Side-chain swaps in a nanobody against a Polaromonas FmdE family protein

The target was an FmdE family protein from Polaromonas: MRFKPFTSILALILGISTSVASTAQNLAVNSDRTHDEWIALGEAVHGGFGSHIALGIRIGQDALQRLDAKRREVNVKVTEGKNSPCACVADGIMIATSASPGQKSLVVAPKTEDATYMTMIEVTHKVNGATVSYQVPASSMEPLARMNPGTSPRQRLAMVFGMPAGQLFELTGAR

The starting nanobody, numbered sequentially rather than by an antibody scheme, was: DVQLQASGGGSVQAGGSLRLSCVASQNLDRFVLLGWYRQVPGSQRERVALIHREVITYAGSVEGRFTISRDNAKNSIYLQMNNLKPEDSAVYYCRAVDLGIYWGQGTQVTVSS

The two are predicted to dock like this:
């Protein structure tokens, strides 16, 4: 009788010592999904995977970590500025947070006449009402827009996940 | 920047009590979220208690036994831990959030059977 040992690799998540308690840190991109799993979700939900989807995932993960929220525990409002080419960031946020139109937990608001931002995002914790706000300026989109049309989903995701958060979006409020 | 200084940990017998304190270097009103978290070796940090404005939430395992509170005059938050159990043994951390995220250094709580 042939036995295949099922090797459960229990990843030891070593807790980081708290001796660096006063350092504000950029939040790491969530590792509960592989890059290929993120891409597959983007293709299933959005019909493709571009830089705006990767950016939406980054924003959604940052919001969950800041609010100490699990998936399905937030409401999301996405508002386009005057010059926004699409609300595609919203689909990335949906993938990261499981906020969705069917649950009435994700709303894409009417486009505004405000030209100072491409996209504004508000994420609210459903239980306690804590809200964080984000702005995506046009300057964040310029490097992403200059990628060659042949750039793969993996390359787009790697670039966006590798950029410092401050080069992608601005936290504009917490209330 | 913001510094958080946690204290009040120690060793107690099961059924005992401890009070944790966390002093912030800034006025507490600047923060949107204040809380206590705990971590056992090999696990991720888990929320114990969280304050947003007047709304307080607790982990189910500590509800009814632990109480979070704040004293704005002393820039401090507290965790009163009553009826302590061996499974409450962990390093406890305070956390504050405004546009940044700030952690206190840990304080060890050890509950003996």

None of these binders was made or tested, and every structure and outcome here is a prediction.

Step 1. The swaps T57→I/Y102→W, in the nanobody's CDR2 and CDR3 loops, were predicted to improve binding greatly. T57 had only grazed target V127, whereas I57 rested against V127 and N128 as the binder repositioned. W102 made faint contact with target T23, where Y102 had held no steady contact. Isoleucine beside valine is a plausible hydrophobic gain, though neither swap was tried alone. This design became the parent, the running best on which further swaps were made.

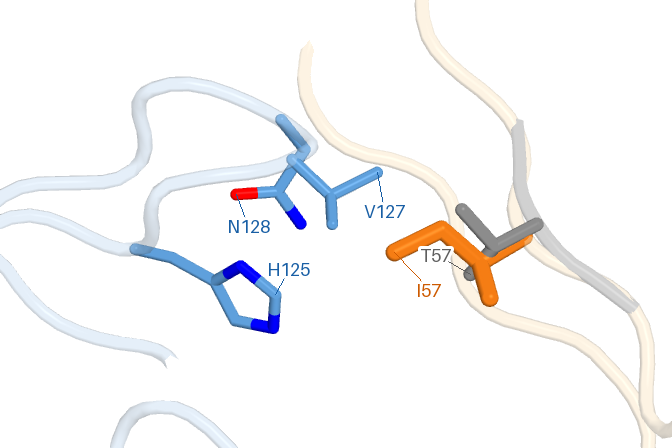
T57→I near target H125, V127 and N128, with the old binder laid onto the new pose, the old side chain gray, the new one orange and target residues blue. Each close-up shows one of several predicted models, with close polar atoms joined by dashes; the text goes by what most predictions agree on, which may be fewer bonds.

Step 2. With I57→E/L99→E, in CDR2 and CDR3, computed binding went down sharply. In the parent, I57 lay against target V127 and N128, while L99 met target L171 and G173 and hydrogen-bonded through its backbone to R66. The variant could not be placed reliably, perhaps because charged glutamates are costly to bury beside valine and leucine. Both swaps were dropped.

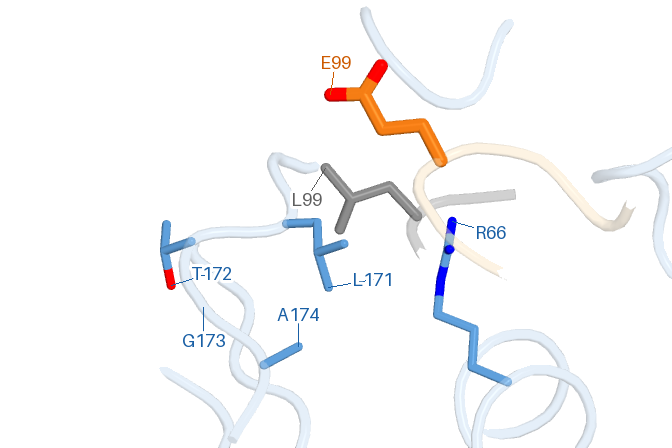
L99→E beside target R66 and the stretch from L171 to A174.

Step 3. V55→A/D98→V, in CDR2 and CDR3, gave a much poorer predicted binder. V55 had leaned on target N128, and D98 had just reached target A174. No dependable binding position emerged afterward. Alanine may have been too short to keep the contact, or losing the aspartate may have altered CDR3. The parent stayed.

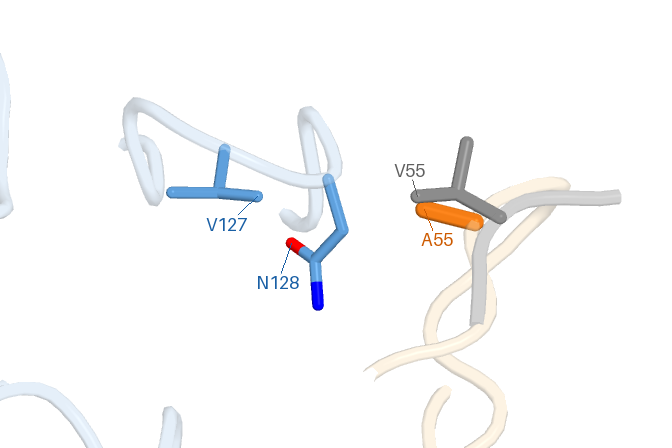
V55→A near target V127 and N128, with the variant laid onto the parent's pose.

Step 4. The CDR3 pair G100→R/I101→V was predicted to impair binding and was not kept. R100 gained a contact with target A24, where glycine had only skimmed R66. However, I101 had sat firmly against target Q25 and R66, and the shorter valine merely brushed these and nearby residues. The new contact apparently did not make up for that looser fit.

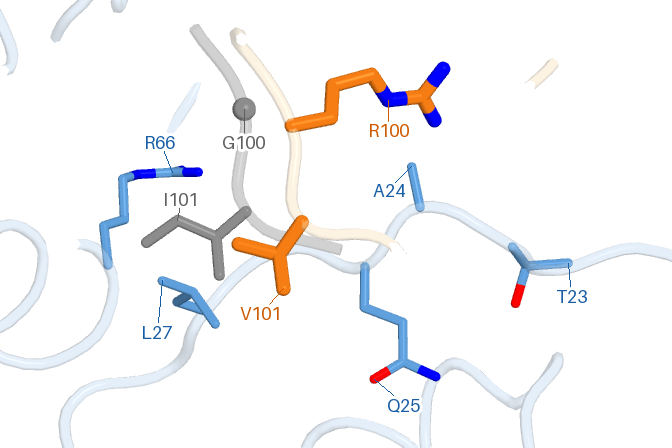
G100→R/I101→V with target T23, A24, Q25, L27 and R66.

Step 5. After I57→E/W102→Y, computed binding fell steeply, and the parent was retained. I57's contacts with target V127 and N128, and W102's light touch on T23, gave way to an uncertain complex. Both variants carrying E57 had fared badly, which suggests that an acid suits this spot poorly, although each also carried another swap.

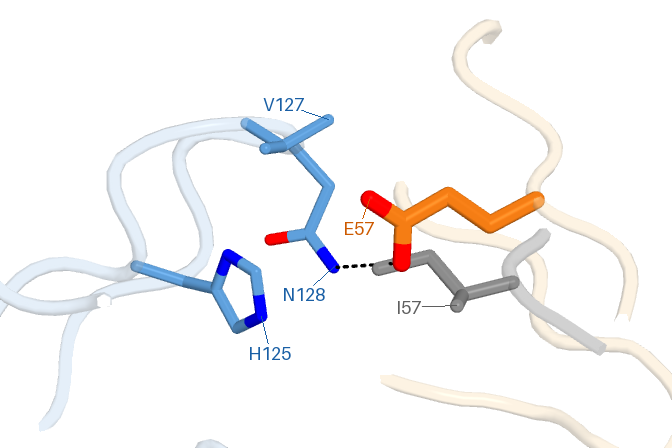
I57→E beside target H125, V127 and N128.

Step 6. I101→H, alone in CDR3, made a far poorer predicted binder and was discarded. Isoleucine had nestled against target Q25 and R66, but with histidine the nanobody had no well-defined placement. Glutamine and arginine have carbon stems beneath their polar tips, and an aliphatic side chain may fit these better than a flat, polar ring.

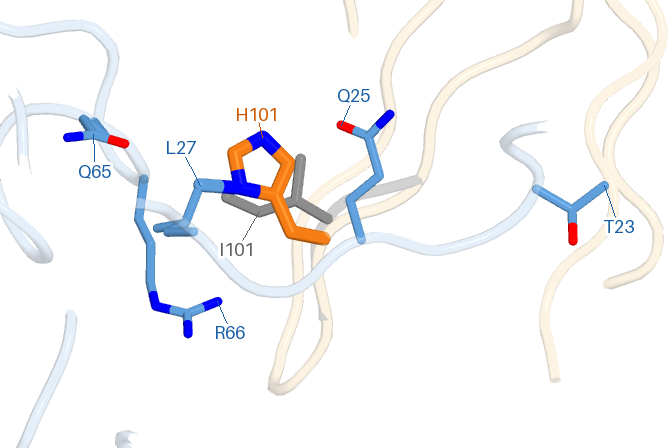
I101→H among target T23, Q25, L27, Q65 and R66.

Step 7. The CDR2 swap V55→L was predicted to impair binding severely. Leucine contacted target N128 just as valine had, so the contacts alone do not explain the loss. The binder did move, hinting that the longer, differently branched side chain could not fit without disturbing the rest of the interface. Valine stayed.

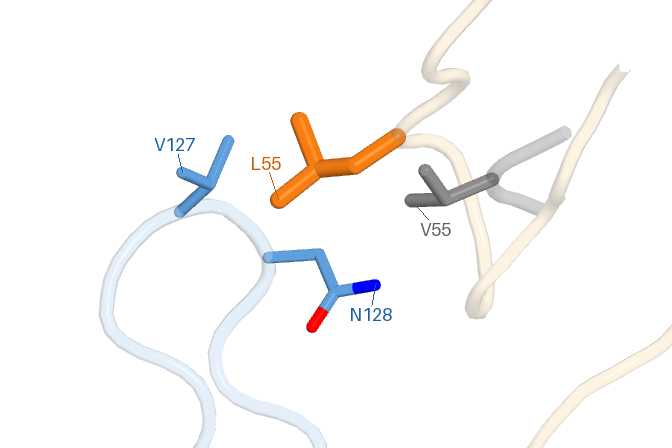
V55→L next to target V127 and N128.

Step 8. D98→N, in CDR3, left computed binding about the same. Aspartate had grazed target A174, and asparagine grazed both L171 and A174 in a shifted pose. Since the side chains are similar in shape, the negative charge seems to have mattered little at this edge of the interface. The parent kept D98.

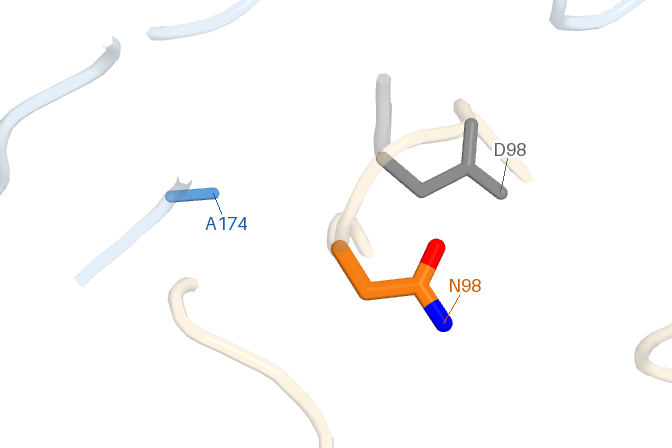
D98→N near target A174.

Step 9. With V32→M/G100→T, in CDR1 and CDR3, computed binding went up. V32 had touched target A130, A174 and R175. As the binder resettled, methionine kept these and also reached L67, T131 and V132. T100 only brushed target Q25 and R66, much as glycine had brushed R66. A long, flexible side chain filling hydrophobic space is the likelier explanation, though the swaps were not separated. Both entered the new parent.

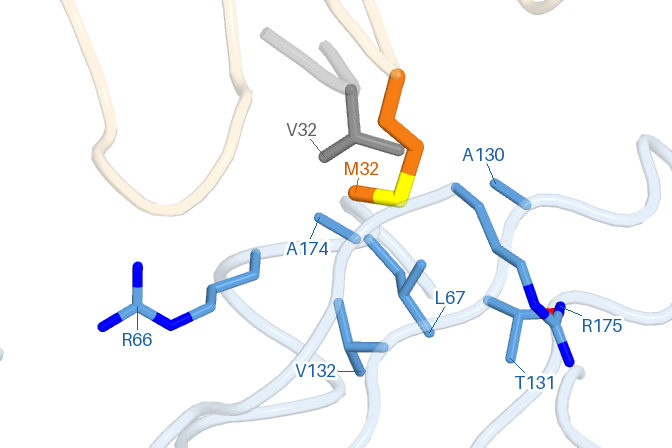
V32→M among target L67, A130, T131, V132, A174 and R175.

Step 10. L33→M/T100→I, in CDR1 and CDR3, produced a poorer predicted binder. L33 had bridged target L67 and A130, but methionine held only L67, and I100 remained peripheral, just reaching target R66. The binder moved, its L50 meeting target D68 while its M32 lost target T131. Leucine's branched shape may have braced this region better. Neither swap was kept.

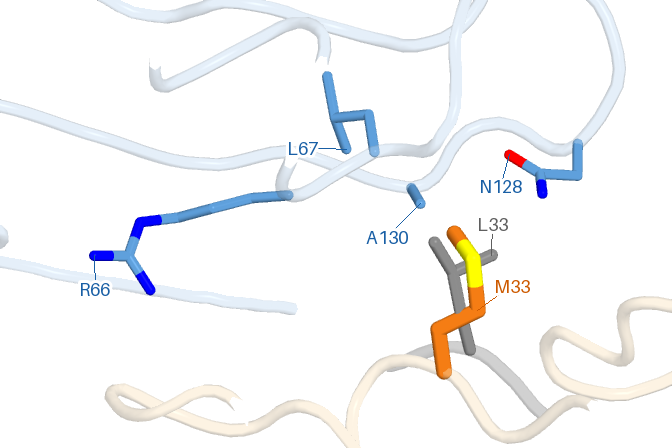
L33→M with target R66, L67, N128 and A130.

Step 11. M32→E/V55→I, in CDR1 and CDR2, sent computed binding far down, leaving the parent in place. M32 had lain in a partly hydrophobic patch including target L67, A130 and V132, and V55 against target N128. The variant's position was too uncertain to read contacts from. Burying a charge in that patch would probably be costly, and step 7 had already suggested that position 55 tolerates extra bulk poorly.

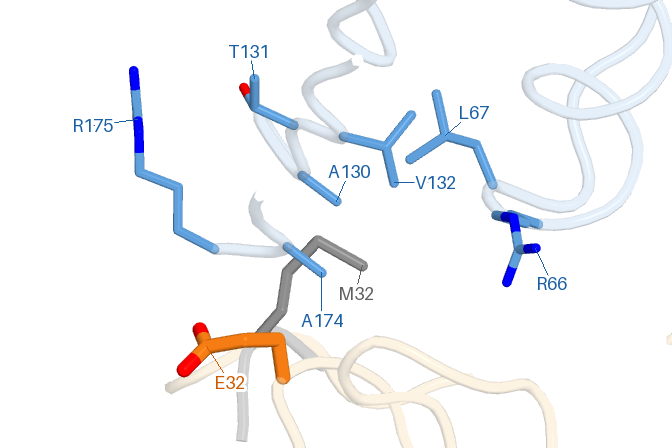
M32→E among target L67, A130, T131, V132, A174 and R175.

Step 12. The CDR2 swap H52→R was predicted to improve binding. Histidine had rested on target N128 and A130. Arginine kept those contacts, added G129 and hydrogen-bonded to the target backbone at N128 and R175. Its long reach and hydrogen-donating tip probably let it tie the loop to the end of the target chain. As the only swap, it can take the credit, and it joined the parent.

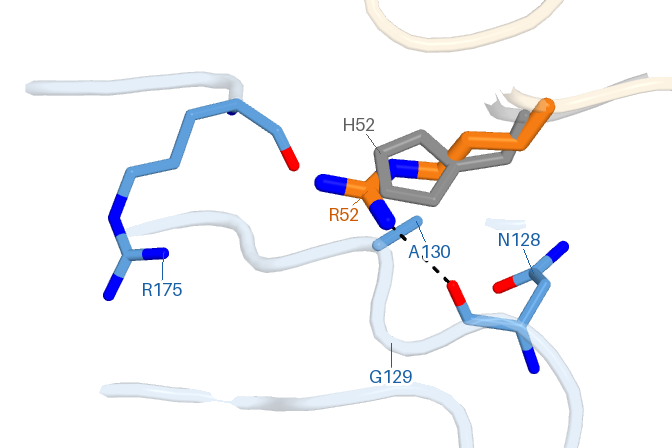
H52→R with target N128, G129, A130 and R175.

Step 13. L33→F/I101→M, in CDR1 and CDR3, yielded a much poorer predicted binder and was set aside. F33 kept target L67 but traded A130 for R66. M101 held target R66 but lost isoleucine's contact with L27 and its backbone hydrogen bond to Q25. In the altered pose, binder L50 met target D68, while binder R95 lost its bond to the backbone of target Q65. Either change of shape could have unseated the loops.

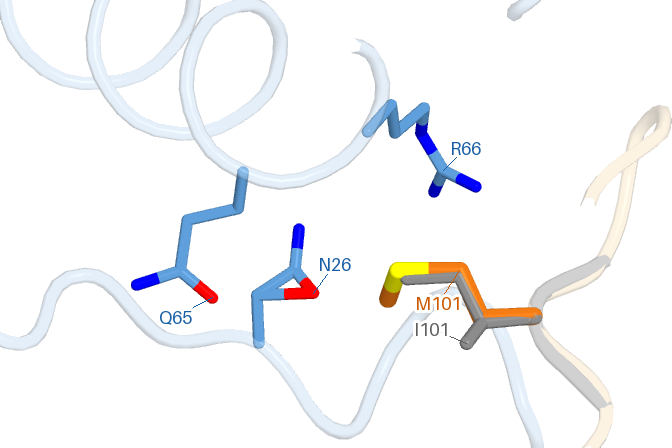
I101→M near target N26, Q65 and R66, with the old binder laid onto the new pose.

Step 14. R52→M/L99→P, in CDR2 and CDR3, was predicted to impair binding heavily. M52 touched target L67, H125, N128 and A130 and bonded to N128 through its own backbone, but arginine's link to R175 was gone. P99 kept the backbone bond to target R66 and the contact with L171, exchanging G173 for A174. The displaced binder brought L50 onto target D68, but M32 lost target A174 and R175, and L33 lost L67. New local contacts seemingly could not offset these losses, and the parent stood.

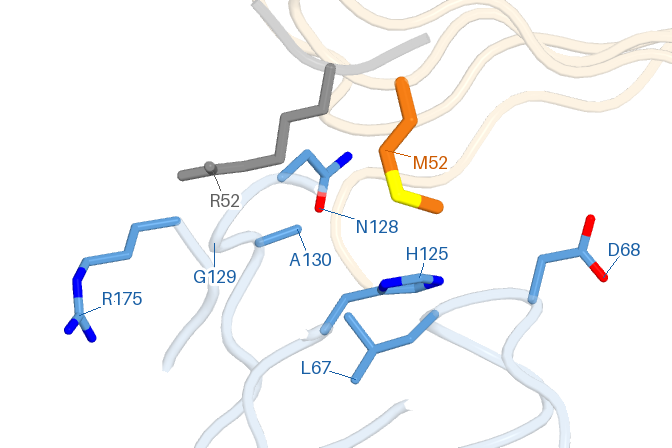
R52→M among target L67, H125, N128, A130 and R175.

Step 15. With I101→F in CDR3, computed binding dropped a long way. Phenylalanine lay against target Q65 and R66 in a changed pose, giving up the L27 contact and the backbone bond to Q25. Hydrophobicity alone was evidently not enough, and the ring was probably too bulky to sit where isoleucine had. I101 was retained.

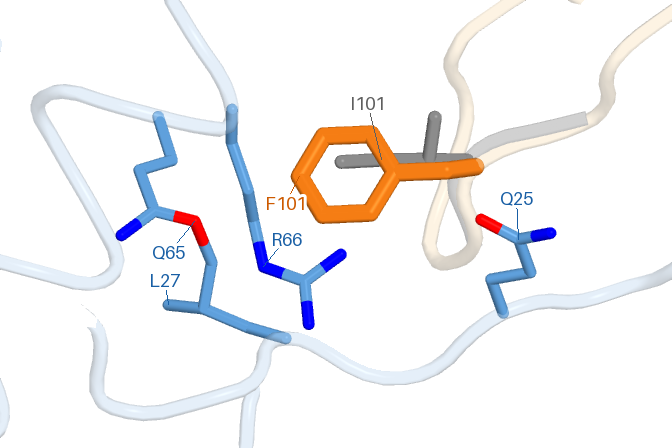
I101→F near target Q25, L27, Q65 and R66, with the old binder laid onto the new pose.

Step 16. L33→E/R52→K, in CDR1 and CDR2, gave a far poorer predicted binder, with no trustworthy arrangement on the target. Glutamate put a charge where leucine had met the nonpolar target residues L67 and A130. Lysine preserved arginine's charge but lacked the broad tip suited to bonding with target N128 and R175 together. Either could account for the result, and both were dropped.

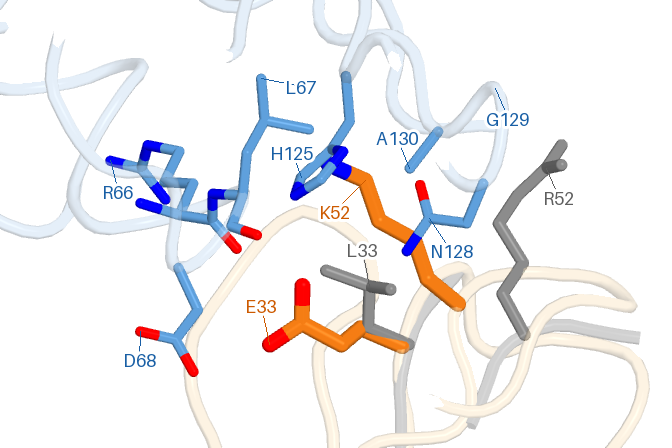
L33→E/R52→K near target L67, N128, G129 and A130, with the variant laid onto the parent's pose.

Step 17. Following R52→I/L99→M, in CDR2 and CDR3, computed binding went down greatly. M99 kept leucine's contacts and added target T172, but I52 touched only target N128 and lacked arginine's hydrogen bonds. As the binder moved, its R53 engaged target N128 and G129 and its L50 met D68. Meanwhile M32 and L33 both lost target A130, and L33 also lost L67. Those losses likely outweighed the gains, and the parent was unchanged.

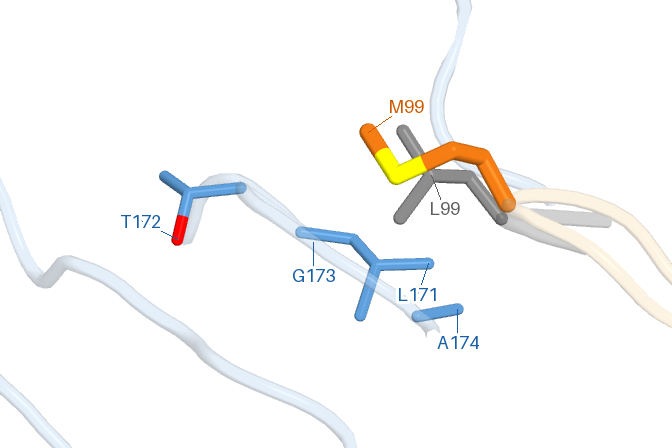
L99→M along target L171 to A174, with the old binder laid onto the new pose.

Step 18. The CDR3 pair R95→N/T100→M was predicted to impair binding badly and was not carried forward. R95 had hydrogen-bonded to the backbone of target Q65, while T100 had only skimmed Q25 and R66. The variant found no convincing position. Asparagine was probably too short to make arginine's bond, though methionine may have contributed.

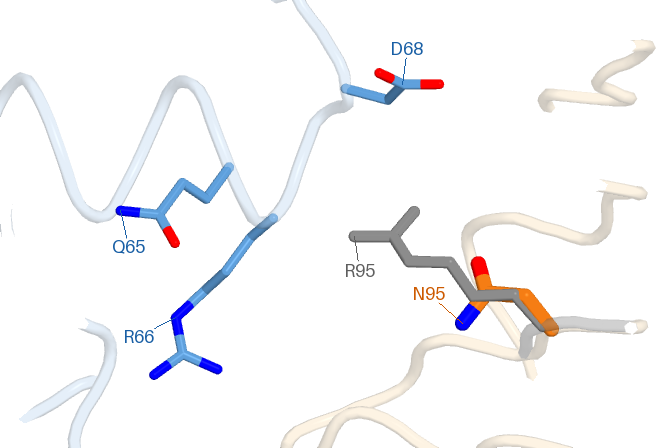
R95→N near target Q65, R66 and D68, with the variant laid onto the parent's pose.

The best design overall came from step 12. It carried V32→M/H52→R/T57→I/G100→T/Y102→W and was a far better predicted binder than the start, with a confidently modelled interface.

Its sequence was: DVQLQASGGGSVQAGGSLRLSCVASQNLDRFMLLGWYRQVPGSQRERVALIRREVIIYAGSVEGRFTISRDNAKNSIYLQMNNLKPEDSAVYYCRAVDLTIWWGQGTQVTVSS

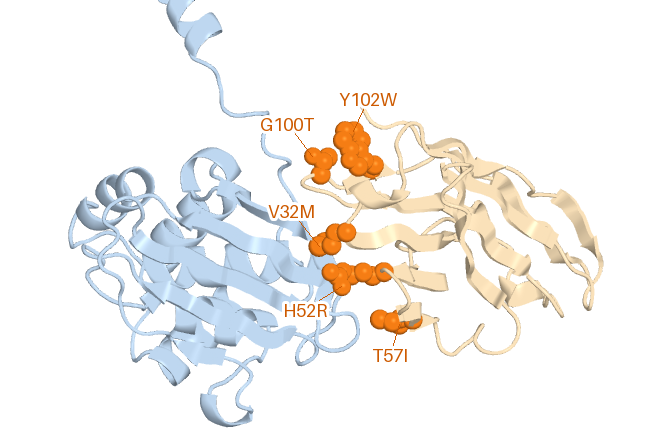
The whole final complex, with the target pale blue, the binder pale orange and the side chains that differ from the start as orange spheres.

For this target, the predictions favored well-fitted nonpolar side chains flanked by polar anchors. In CDR1, that meant a long, flexible M32 reaching target L67, V132 and A174, with L33 spanning L67 and A130. In CDR2, it meant a compact V55 and an aliphatic I57 against the target loop at V127 and N128. In CDR3, L99 covered target L171 and G173, and I101 fitted between L27 and R66.

The favored anchors were arginines that reached the target's backbone, R52 to N128 and R175 and R95 to Q65. The nanobody's framework residues Y37 and R47 held target D68 through hydrogen bonding and a salt bridge, though neither was varied.

The predictions argued most directly against rings at binder position 101 and leucine at 55. Paired swaps also cautioned against glutamate at 32, 33, 57 or 99, and against replacing either anchoring arginine. Extra contacts were favored when the existing ones largely survived, and disfavored when they pulled M32 or L33 away from the target.